# Edits to a minibinder against shikimate kinase

The target is shikimate kinase from Sulfurihydrogenibium sp.: MKNIYLVGFMGSGKSTVGKILAEKLNMKFVDIDKLIEEKEGMKIKDIFEQKGESYFRELERKQIEAIVNQEGLVVSTGGGLGANLNNMNLMKKNGDVVWLDVSLNTVLDRLKNDQDRPLLKQPIEKIKQLFEERKNVYRLANIRINADKKTPSQIVEEILTKIKRR

The starting design is a minibinder of 69 residues: SKAEEIRAFIKEQAAKAADLDKKIDASGGDDDAAIEEFGDAMMPVMQVTQDSPEFQKEFFRLLNEFIAQ

Predicted structure:
């Protein structure tokens, strides 16, 4: 079975939805952020702080290039990985890309107490700009799911319906 | 001029992509043909502008402007 990639802004529920989806499809679940942390022995926030964002984006690129050569995976991607045009193209060639579309208000509400996300420590205008910039790339996904005000189970059922229709 | 041709092209493609995005949103993401057409409208722009950050920024500005209409 082809890979299924979940993309979307931080706080869109990619890992939670991805785990449930993988279980229902009897597929392996992969969280790229967790793989990077395991290989580096560092949390992502510490990678940003100590090695920089460009270093982290290169780690993301290496991981996605390895993953697109595999099959039968449900893959949760970081918000920046799926917002890179080259990564999006790689994923679309090798599987179905599912965009979990949540409003910025939902993101901010879900993450208001999360101190480990460097990009959310910026002024609100920069966060809005980042959100809109990334959304332009997420729009290229094969499947769009409006994930606002839905449970993870409801989102998974919508994904299953749209994947079967493809 | 080549620059004028590129600006006309990105404006045309931004308008097409915006109309498709609205159609996709109106369907709740269920219009698979429009999703494919959206990609077809976007990819030639990405190829033409890959070495010009200024044209890419202009394209996305136009896209967001047209979507907001």
């Amino acid at each position: 079975m082809k890979n299924i990639y979940l993309v979307g802004f931080m706080g869109s529920g990619k890992s939670t939805v991805g785990k449930i989806l993988a279980e229902k499809l009897n597929m392996k679940f992969v969280d790229i952020d967790k793989l990077i942390e395991e290989k580096e022995g560092m949390k992502i926030k510490d990678i940003f702080e100590q090695k920089g964002e460009s270093y982290f984006r290169e780690l993301e690129r290496k991981q996605i290039e390895a993953i697109v050569n595999q099959e039968g995976l449900v893959v949760s991607t970081g918000g920046g990985l799926g917002a890179n045009l080259n990564n999006m193209n790689l994923m679309k060639k090798n599987g179905d890309v599912v965009w979990l579309d949540v409003s910025l208000n939902t993101v901010l509400d879900r993450l208001k107490n999360d101190q480990d996300r460097p990009l959310l420590k910026q002024p609100i205008e920069k966060i809005k700009q980042l959100f809109e910039e990334r959304k332009n790339v997420y729009r290229l996904a094969n499947i769009r799911i409006n994930a606002d005000k839905k449970t993870p189970s409801q989102i998974v059922e919508e994904i299953l319906t749209k994947i079967k229709r493809r | 001029s080549k620059a004028e041709e590129i600006r006309a092209f990105i404006k045309e493609q931004a308008a097409k992509a915006a109309d498709l995005d609205k159609k996709i949103d109106a369907s709740g993401g269920d219009d698979d043909a429009a999703i494919e057409e959206f990609g077809d409208a976007m990819m030639p722009v990405m190829q033409v502008t890959q070495d010009s950050p200024e044209f890419q920024k202009e394209f996305f500005r136009l896209l967001n402007e047209f979507i907001a209409q």

All structures and binding effects described here are inferred by computation, and none is measured.

The site has a positively charged side, formed by target R139, R144, K162 and R165, and a more hydrophobic side around target L85 and L140. The starting binder meets the charged side with D21 and D25 in its first helix, D30 in the following loop and D32 in its second helix. Further along the second helix, F38, M42 and M46 cover the target's leucines, while F60 in the third helix rests against target N136.

## D to W at position 21

Changing D to W at position 21 in the binder is predicted to weaken binding greatly. The first-helix aspartate forms salt bridges with target R139 and R144. Tryptophan lies against target W99 and R139 instead, and binder I24 loses contact with R144. Although binder N64 gains a hydrogen bond to target N136, the new contacts appear to be a poor exchange for charge pairing, and the edit is dropped.

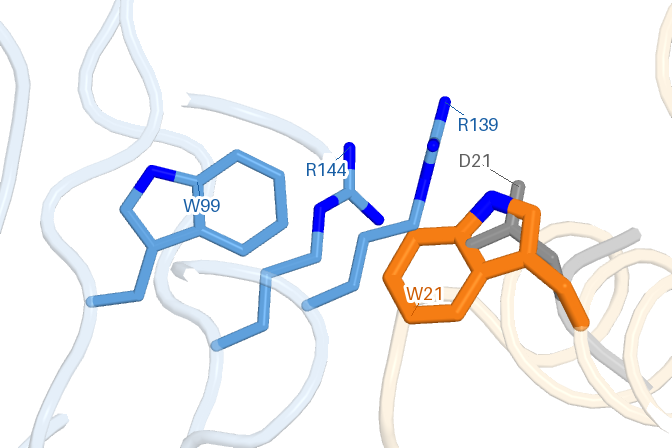
D to W at position 21 beside target W99, R139 and R144, with the old side chain in gray, the new one in orange and target residues in blue. The close-ups each come from a single predicted structure, whose polar contacts are dashed; only those that persist from model to model count as bonds in the text.

## D to Q at position 25

In silico, D to Q at position 25 should lower affinity for the target. One helical turn beyond position 21, D25 also pairs with target R144, whereas neutral glutamine finds no lasting partner. The backbone hydrogen bond from binder G28 to target K162 disappears too. Loss of the charge is the likely cause, and the starting design remains the best so far.

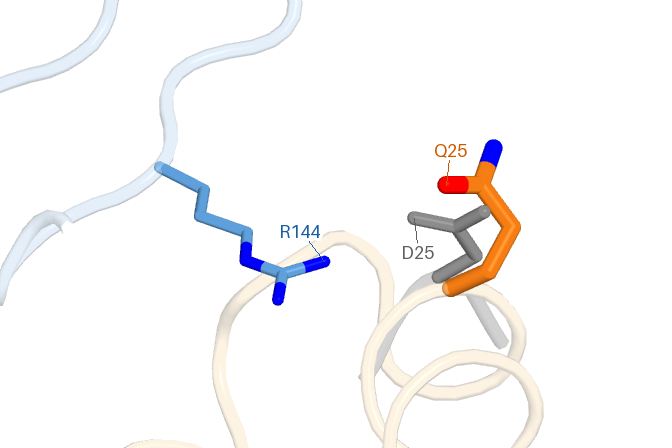
D to Q at position 25, with target R144.

## D to F at position 30 and L to F at position 63

Predicted binding strength for the candidate with D to F at position 30 and L to F at position 63 is lower than for the best design so far. In the loop, F30 lies against target K162 and R165 and makes a backbone hydrogen bond to R165, but cannot retain the aspartate's salt bridges to them. In the third helix, L63 only grazes target N136, while F63 reaches target R139. The lost charge may outweigh the added packing, but the effects cannot be separated, and neither edit is kept.

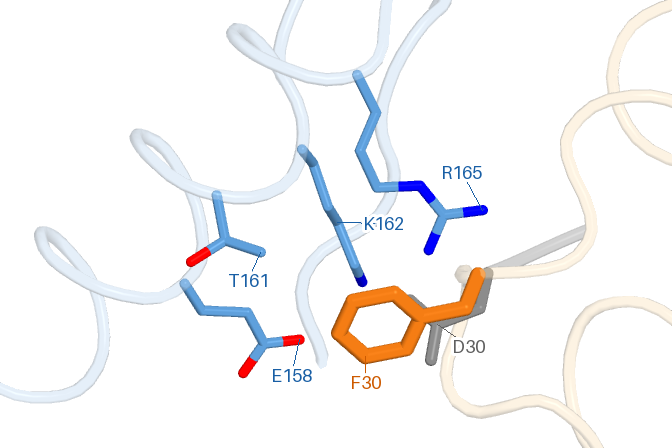
D to F at position 30, with target E158, T161, K162 and R165.

## D to E at position 21

Changing D to E at position 21 is predicted to strengthen binding. Glutamate preserves the salt bridges to target R139 and R144, and its longer side chain also packs against R139. Binder I35 gains contact with R144, although the links from binder G28 to target K162 and from binder D30 to target R165 are lost. The same charge with more reach seems to suit these arginines, and E21 is carried forward.

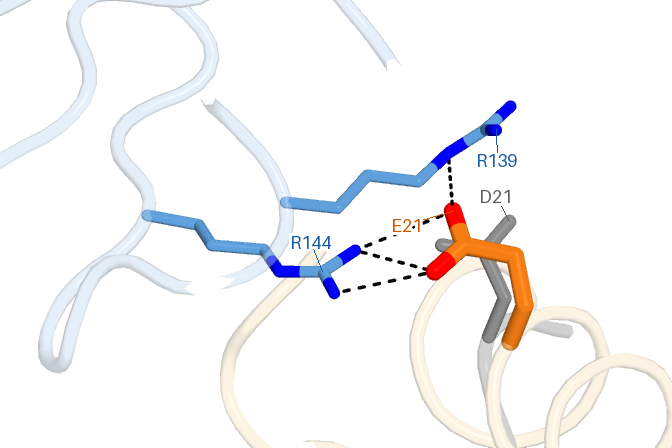
D to E at position 21, with target R139 and R144.

## I to Y at position 35

By computation, I to Y at position 35 should lower affinity. This second-helix isoleucine sits against target N142 and R144. Tyrosine keeps those neighbours, adds target I143 and hydrogen-bonds to the backbone of target R139, but the binder shifts. New salt bridges form elsewhere, while binder E21 and I24 lose their hold on R144. The ring may be too large to fit without displacing useful contacts, and I35 stays.

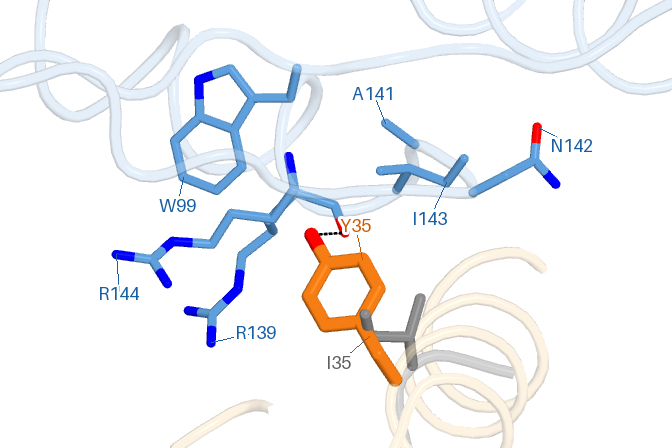
I to Y at position 35, with target residues including R139, N142, I143 and R144.

## A to E at position 33

Modelled binding strength with A to E at position 33 is about level with the best design so far. Neither residue at this second-helix position makes sustained contact with the target. Extra negative charge apparently offers little without a partner in reach, and the edit is not retained.

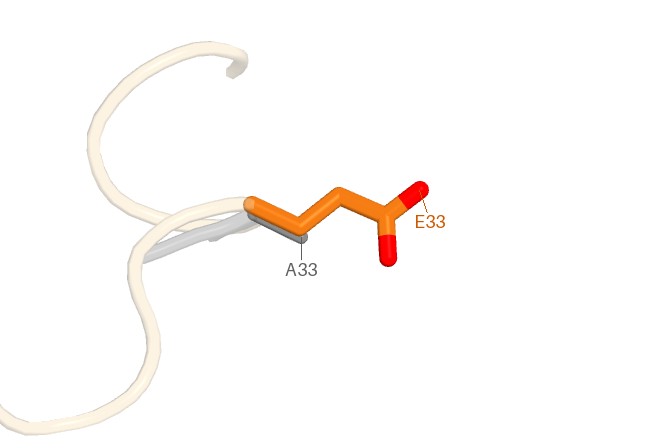
A to E at position 33, with no target residue near enough to be drawn.

## G to S at position 29 and F to M at position 60

Together, G to S at position 29 and F to M at position 60 are predicted to weaken binding greatly. Serine keeps the loop's backbone hydrogen bond to target K162 and adds packing against target R144. Methionine touches target L85 and V137 as well as N136, the phenylalanine's partner. These apparent gains do not explain the result, and neither edit can be blamed alone. Both are discarded.

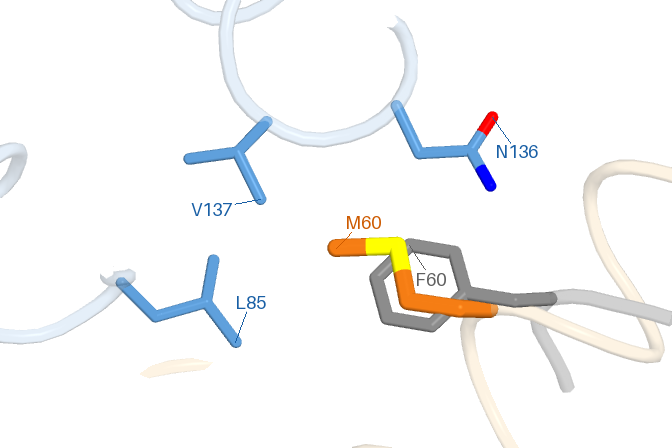
F to M at position 60, with target L85, N136 and V137.

## G to N at position 29

In the model, G to N at position 29 should raise affinity. Glycine offers only its backbone hydrogen bond to target K162. Asparagine retains it, hydrogen-bonds to target D101 and N146, and rests against target R144 and N146. Nearby, binder D32 replaces D30 as the salt-bridge partner of K162. An amide can both donate and accept hydrogen bonds, which plausibly suits these polar strands of the target. N29 joins E21 in the best design so far.

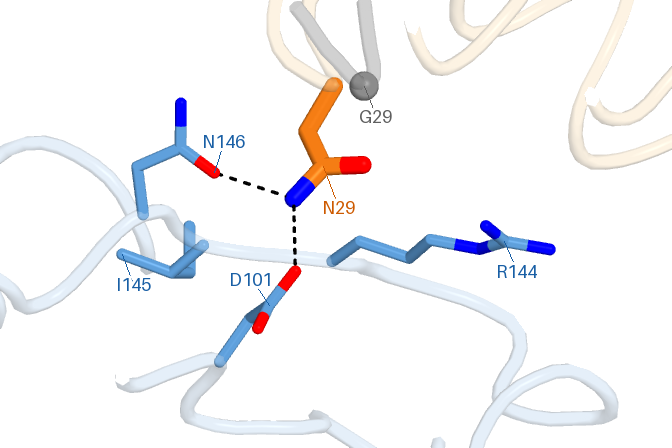
G to N at position 29, with target D101, R144, I145 and N146.

## F to N at position 38

Computed binding strength with F to N at position 38 is far lower than for the best design so far. The second-helix phenylalanine lies against target R139, and with asparagine the binder cannot be placed reliably. An aromatic face is a good partner for arginine, so its removal may take away an anchor. F38 is retained.

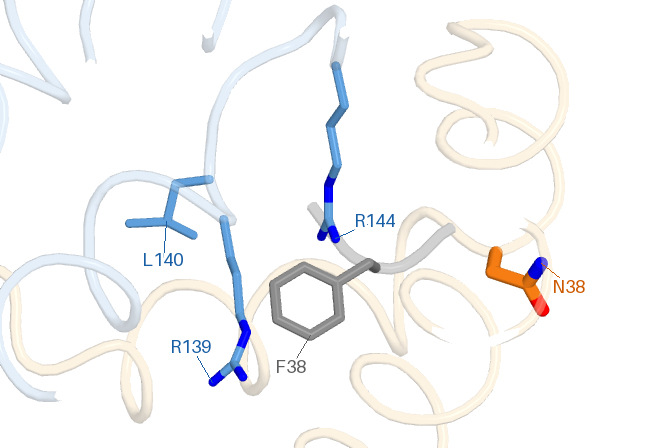
F to N at position 38, laid onto the earlier design's pose, with target R139, L140 and R144.

## I to D at position 35

Changing I to D at position 35 is expected to weaken binding severely. Isoleucine packs against target R144, whereas the aspartate candidate has no dependable bound arrangement from which to read contacts. An acid might seem a natural neighbour for arginine, but this position probably needs nonpolar surface. The edit is dropped.

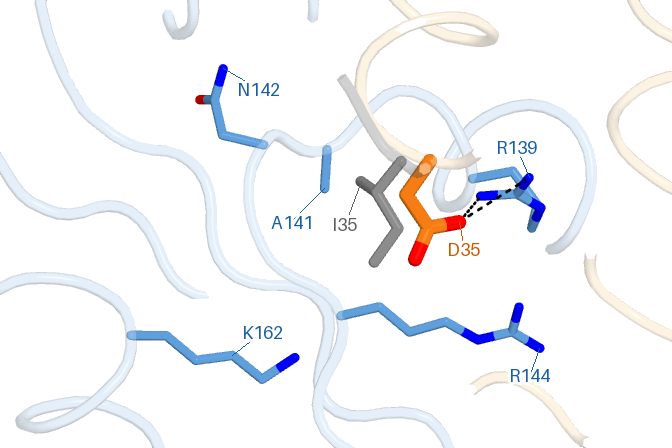
I to D at position 35, with target R139, A141, N142, R144 and K162.

## F to S at position 60

In silico, F to S at position 60 should lower affinity sharply. In the best design so far, the third-helix ring spans target L85 and N136, while serine maintains no contact with the target. A small polar side chain presumably leaves this surface uncovered, and F60 stays.

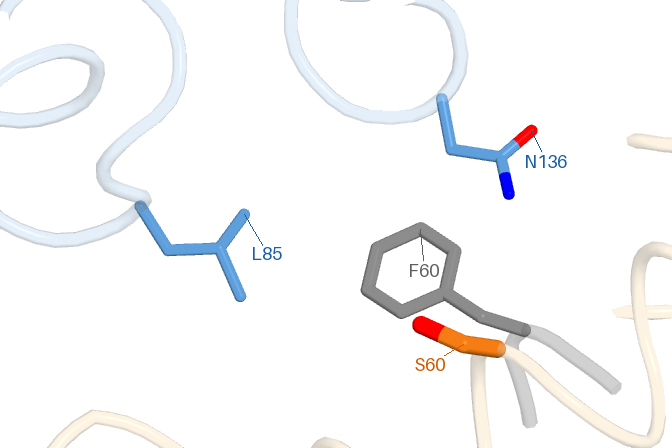
F to S at position 60, with target L85 and N136.

## E to Q at position 21

Predicted binding strength with E to Q at position 21 is lower than for the best design so far. Glutamine still reaches target R139 and R144, but through neutral hydrogen bonds in place of salt bridges. Among other rearrangements, binder F60 leaves target L85. Because the two side chains are close in size, the comparison suggests that the charge itself matters. E21 is kept.

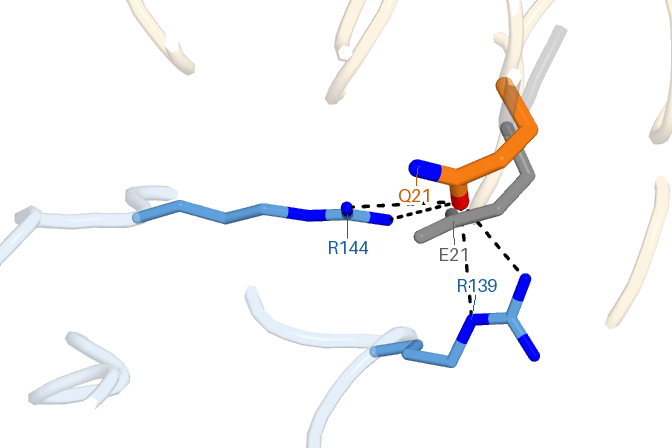
E to Q at position 21, with target R139 and R144.

## G to N at position 39 and M to A at position 42

Combining G to N at position 39 with M to A at position 42, both in the second helix, is predicted to strengthen binding. Where glycine scarcely reaches target K92, asparagine hydrogen-bonds to it and to the backbone of target A141, and packs against target L140. Alanine gives up most of the methionine's contact with L140, while binder M43 gains contact there. The new hydrogen bonds, the freed space or both could be responsible. The two edits are carried forward together.

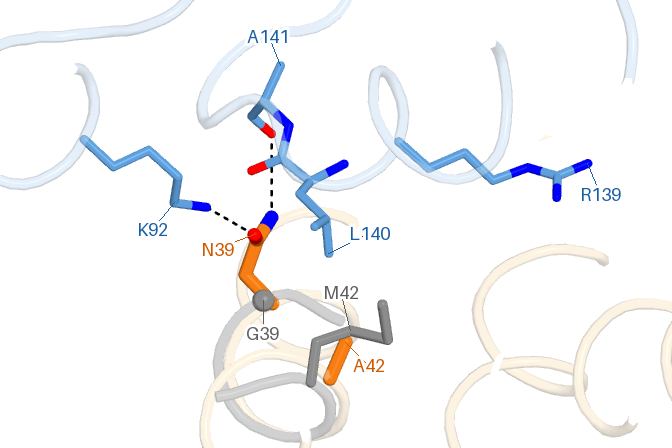
G to N at position 39 and M to A at position 42, with target K92, R139, L140 and A141.

## M to L at position 46

By computation, M to L at position 46 should leave affinity essentially unchanged. Either side chain covers target L85 and L140 from the second helix, although binder Q56 loses contact with L85 in the candidate. One medium-sized hydrophobic residue seems able to stand in for the other. With no clear gain, M46 remains.

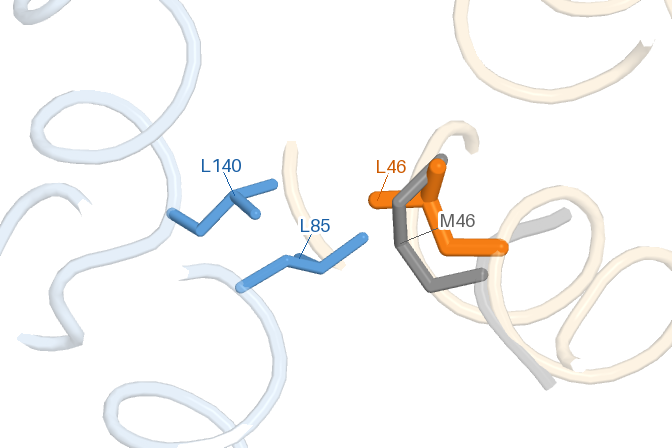
M to L at position 46, with target L85 and L140.

## I to R at position 24

Modelled binding strength with I to R at position 24 falls far below that of the best design so far. Like the first-helix isoleucine, arginine lies against target R144, but it brings a positive charge next to another. Binder N29 also loses its backbone hydrogen bond to target K162, and binder D32 its packing there. Repulsion is the likely explanation, and the edit is rejected.

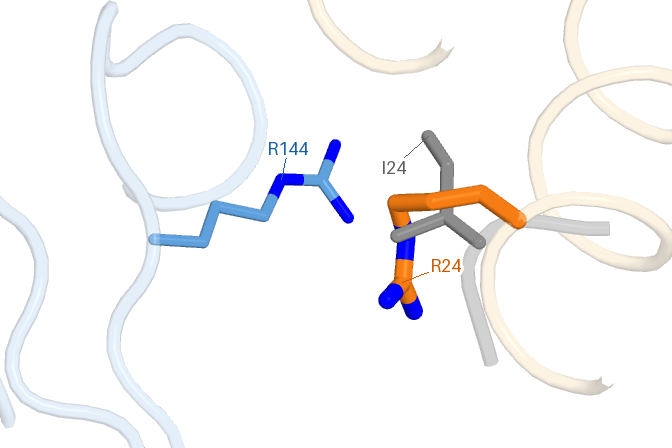
I to R at position 24, with target R144.

## I to E at position 35 and M to F at position 43

Changing I to E at position 35 and M to F at position 43 is predicted to weaken binding greatly. Glutamate keeps the packing against target R144, hydrogen-bonds to its backbone and forms a salt bridge with target K162. Further along the second helix, F43 keeps the methionine's contact with target K92 but loses target L140, as does binder N39. Partly burying an acid or uncovering L140 could each be costly, and this candidate does not distinguish them. Neither edit is kept.

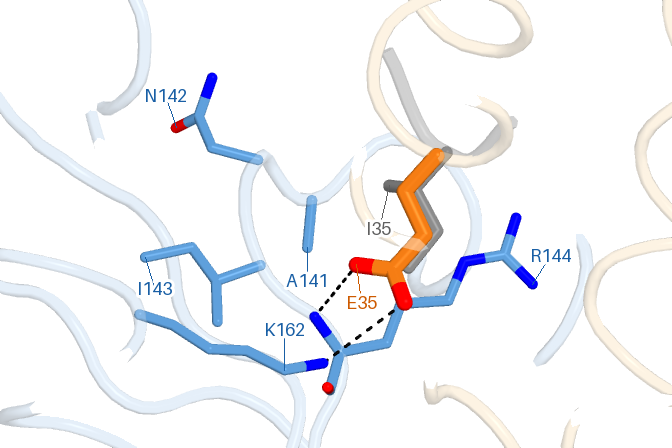
I to E at position 35, with target A141, N142, I143, R144 and K162.

## F to D at position 38

In the model, F to D at position 38 should lower affinity drastically. The ring that meets target R139 is removed, and no trustworthy placement of the binder emerges. Together with the asparagine candidate, this suggests that a small polar residue cannot replace the packing, even with a complementary charge. F38 stays.

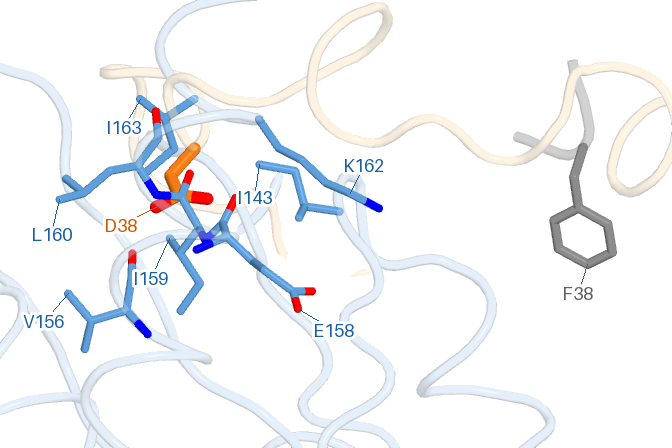
F to D at position 38, laid onto the earlier design's pose, with target residues including I143, E158, I159 and K162.

## F to V at position 60

Computed binding strength with F to V at position 60 is far lower than for the best design so far. Valine still touches target N136 but no longer reaches target L85, and binder N39 and M43 lose their packing against target L140. Hydrophobic character alone appears insufficient here, and the edit is dropped.

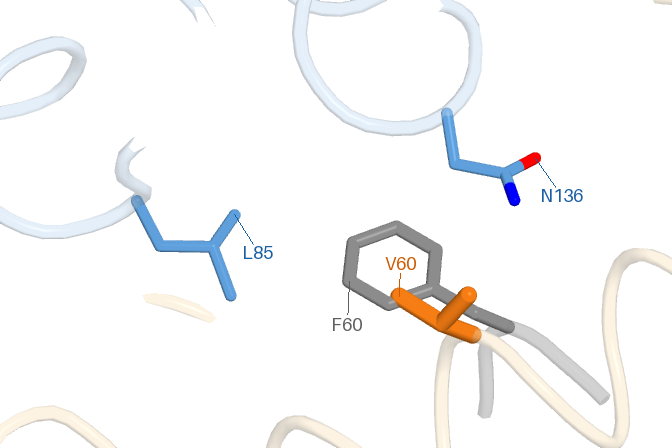
F to V at position 60, with target L85 and N136.

## The resulting design

The best design overall has this sequence: SKAEEIRAFIKEQAAKAADLEKKIDASGNDDDAAIEEFNDAAMPVMQVTQDSPEFQKEFFRLLNEFIAQ

It carries D to E at position 21, G to N at positions 29 and 39, and M to A at position 42. It is predicted to bind far more strongly than the starting design, and its interface is modelled with confidence.

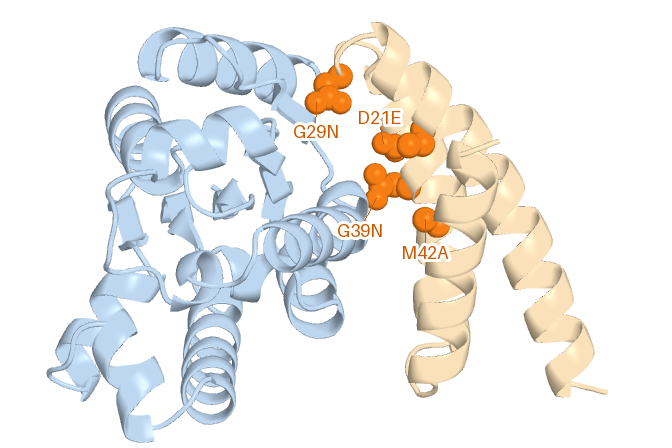
The final complex, with the target in pale blue, the binder in pale orange and side chains that differ from the start as orange spheres.

## What this target wants from a binder

Around target R139 and R144, the predictions favor negative charge supported by nonpolar packing. Binder position 21 does best with glutamate, while isoleucines at 24 and 35 and phenylalanine at 38 lie against the arginines. Binder D32 pairs with target K162 and R165, and D25 is worth preserving on the evidence of the starting design. Asparagine is favored at binder position 29, facing target D101, and at 39, facing target K92 and A141, although the latter is supported only together with alanine at 42.

Around target L85 and L140, the predictions favor hydrophobic cover, supplied by binder M43, methionine or leucine at 46, and phenylalanine at 60. They argue against shrinking the rings at 38 and 60, removing the charge at 21, placing a positive charge at 24, or putting tyrosine or aspartate at 35. Added contacts alone are a poor guide, since several candidates gain them and are still predicted to bind less well.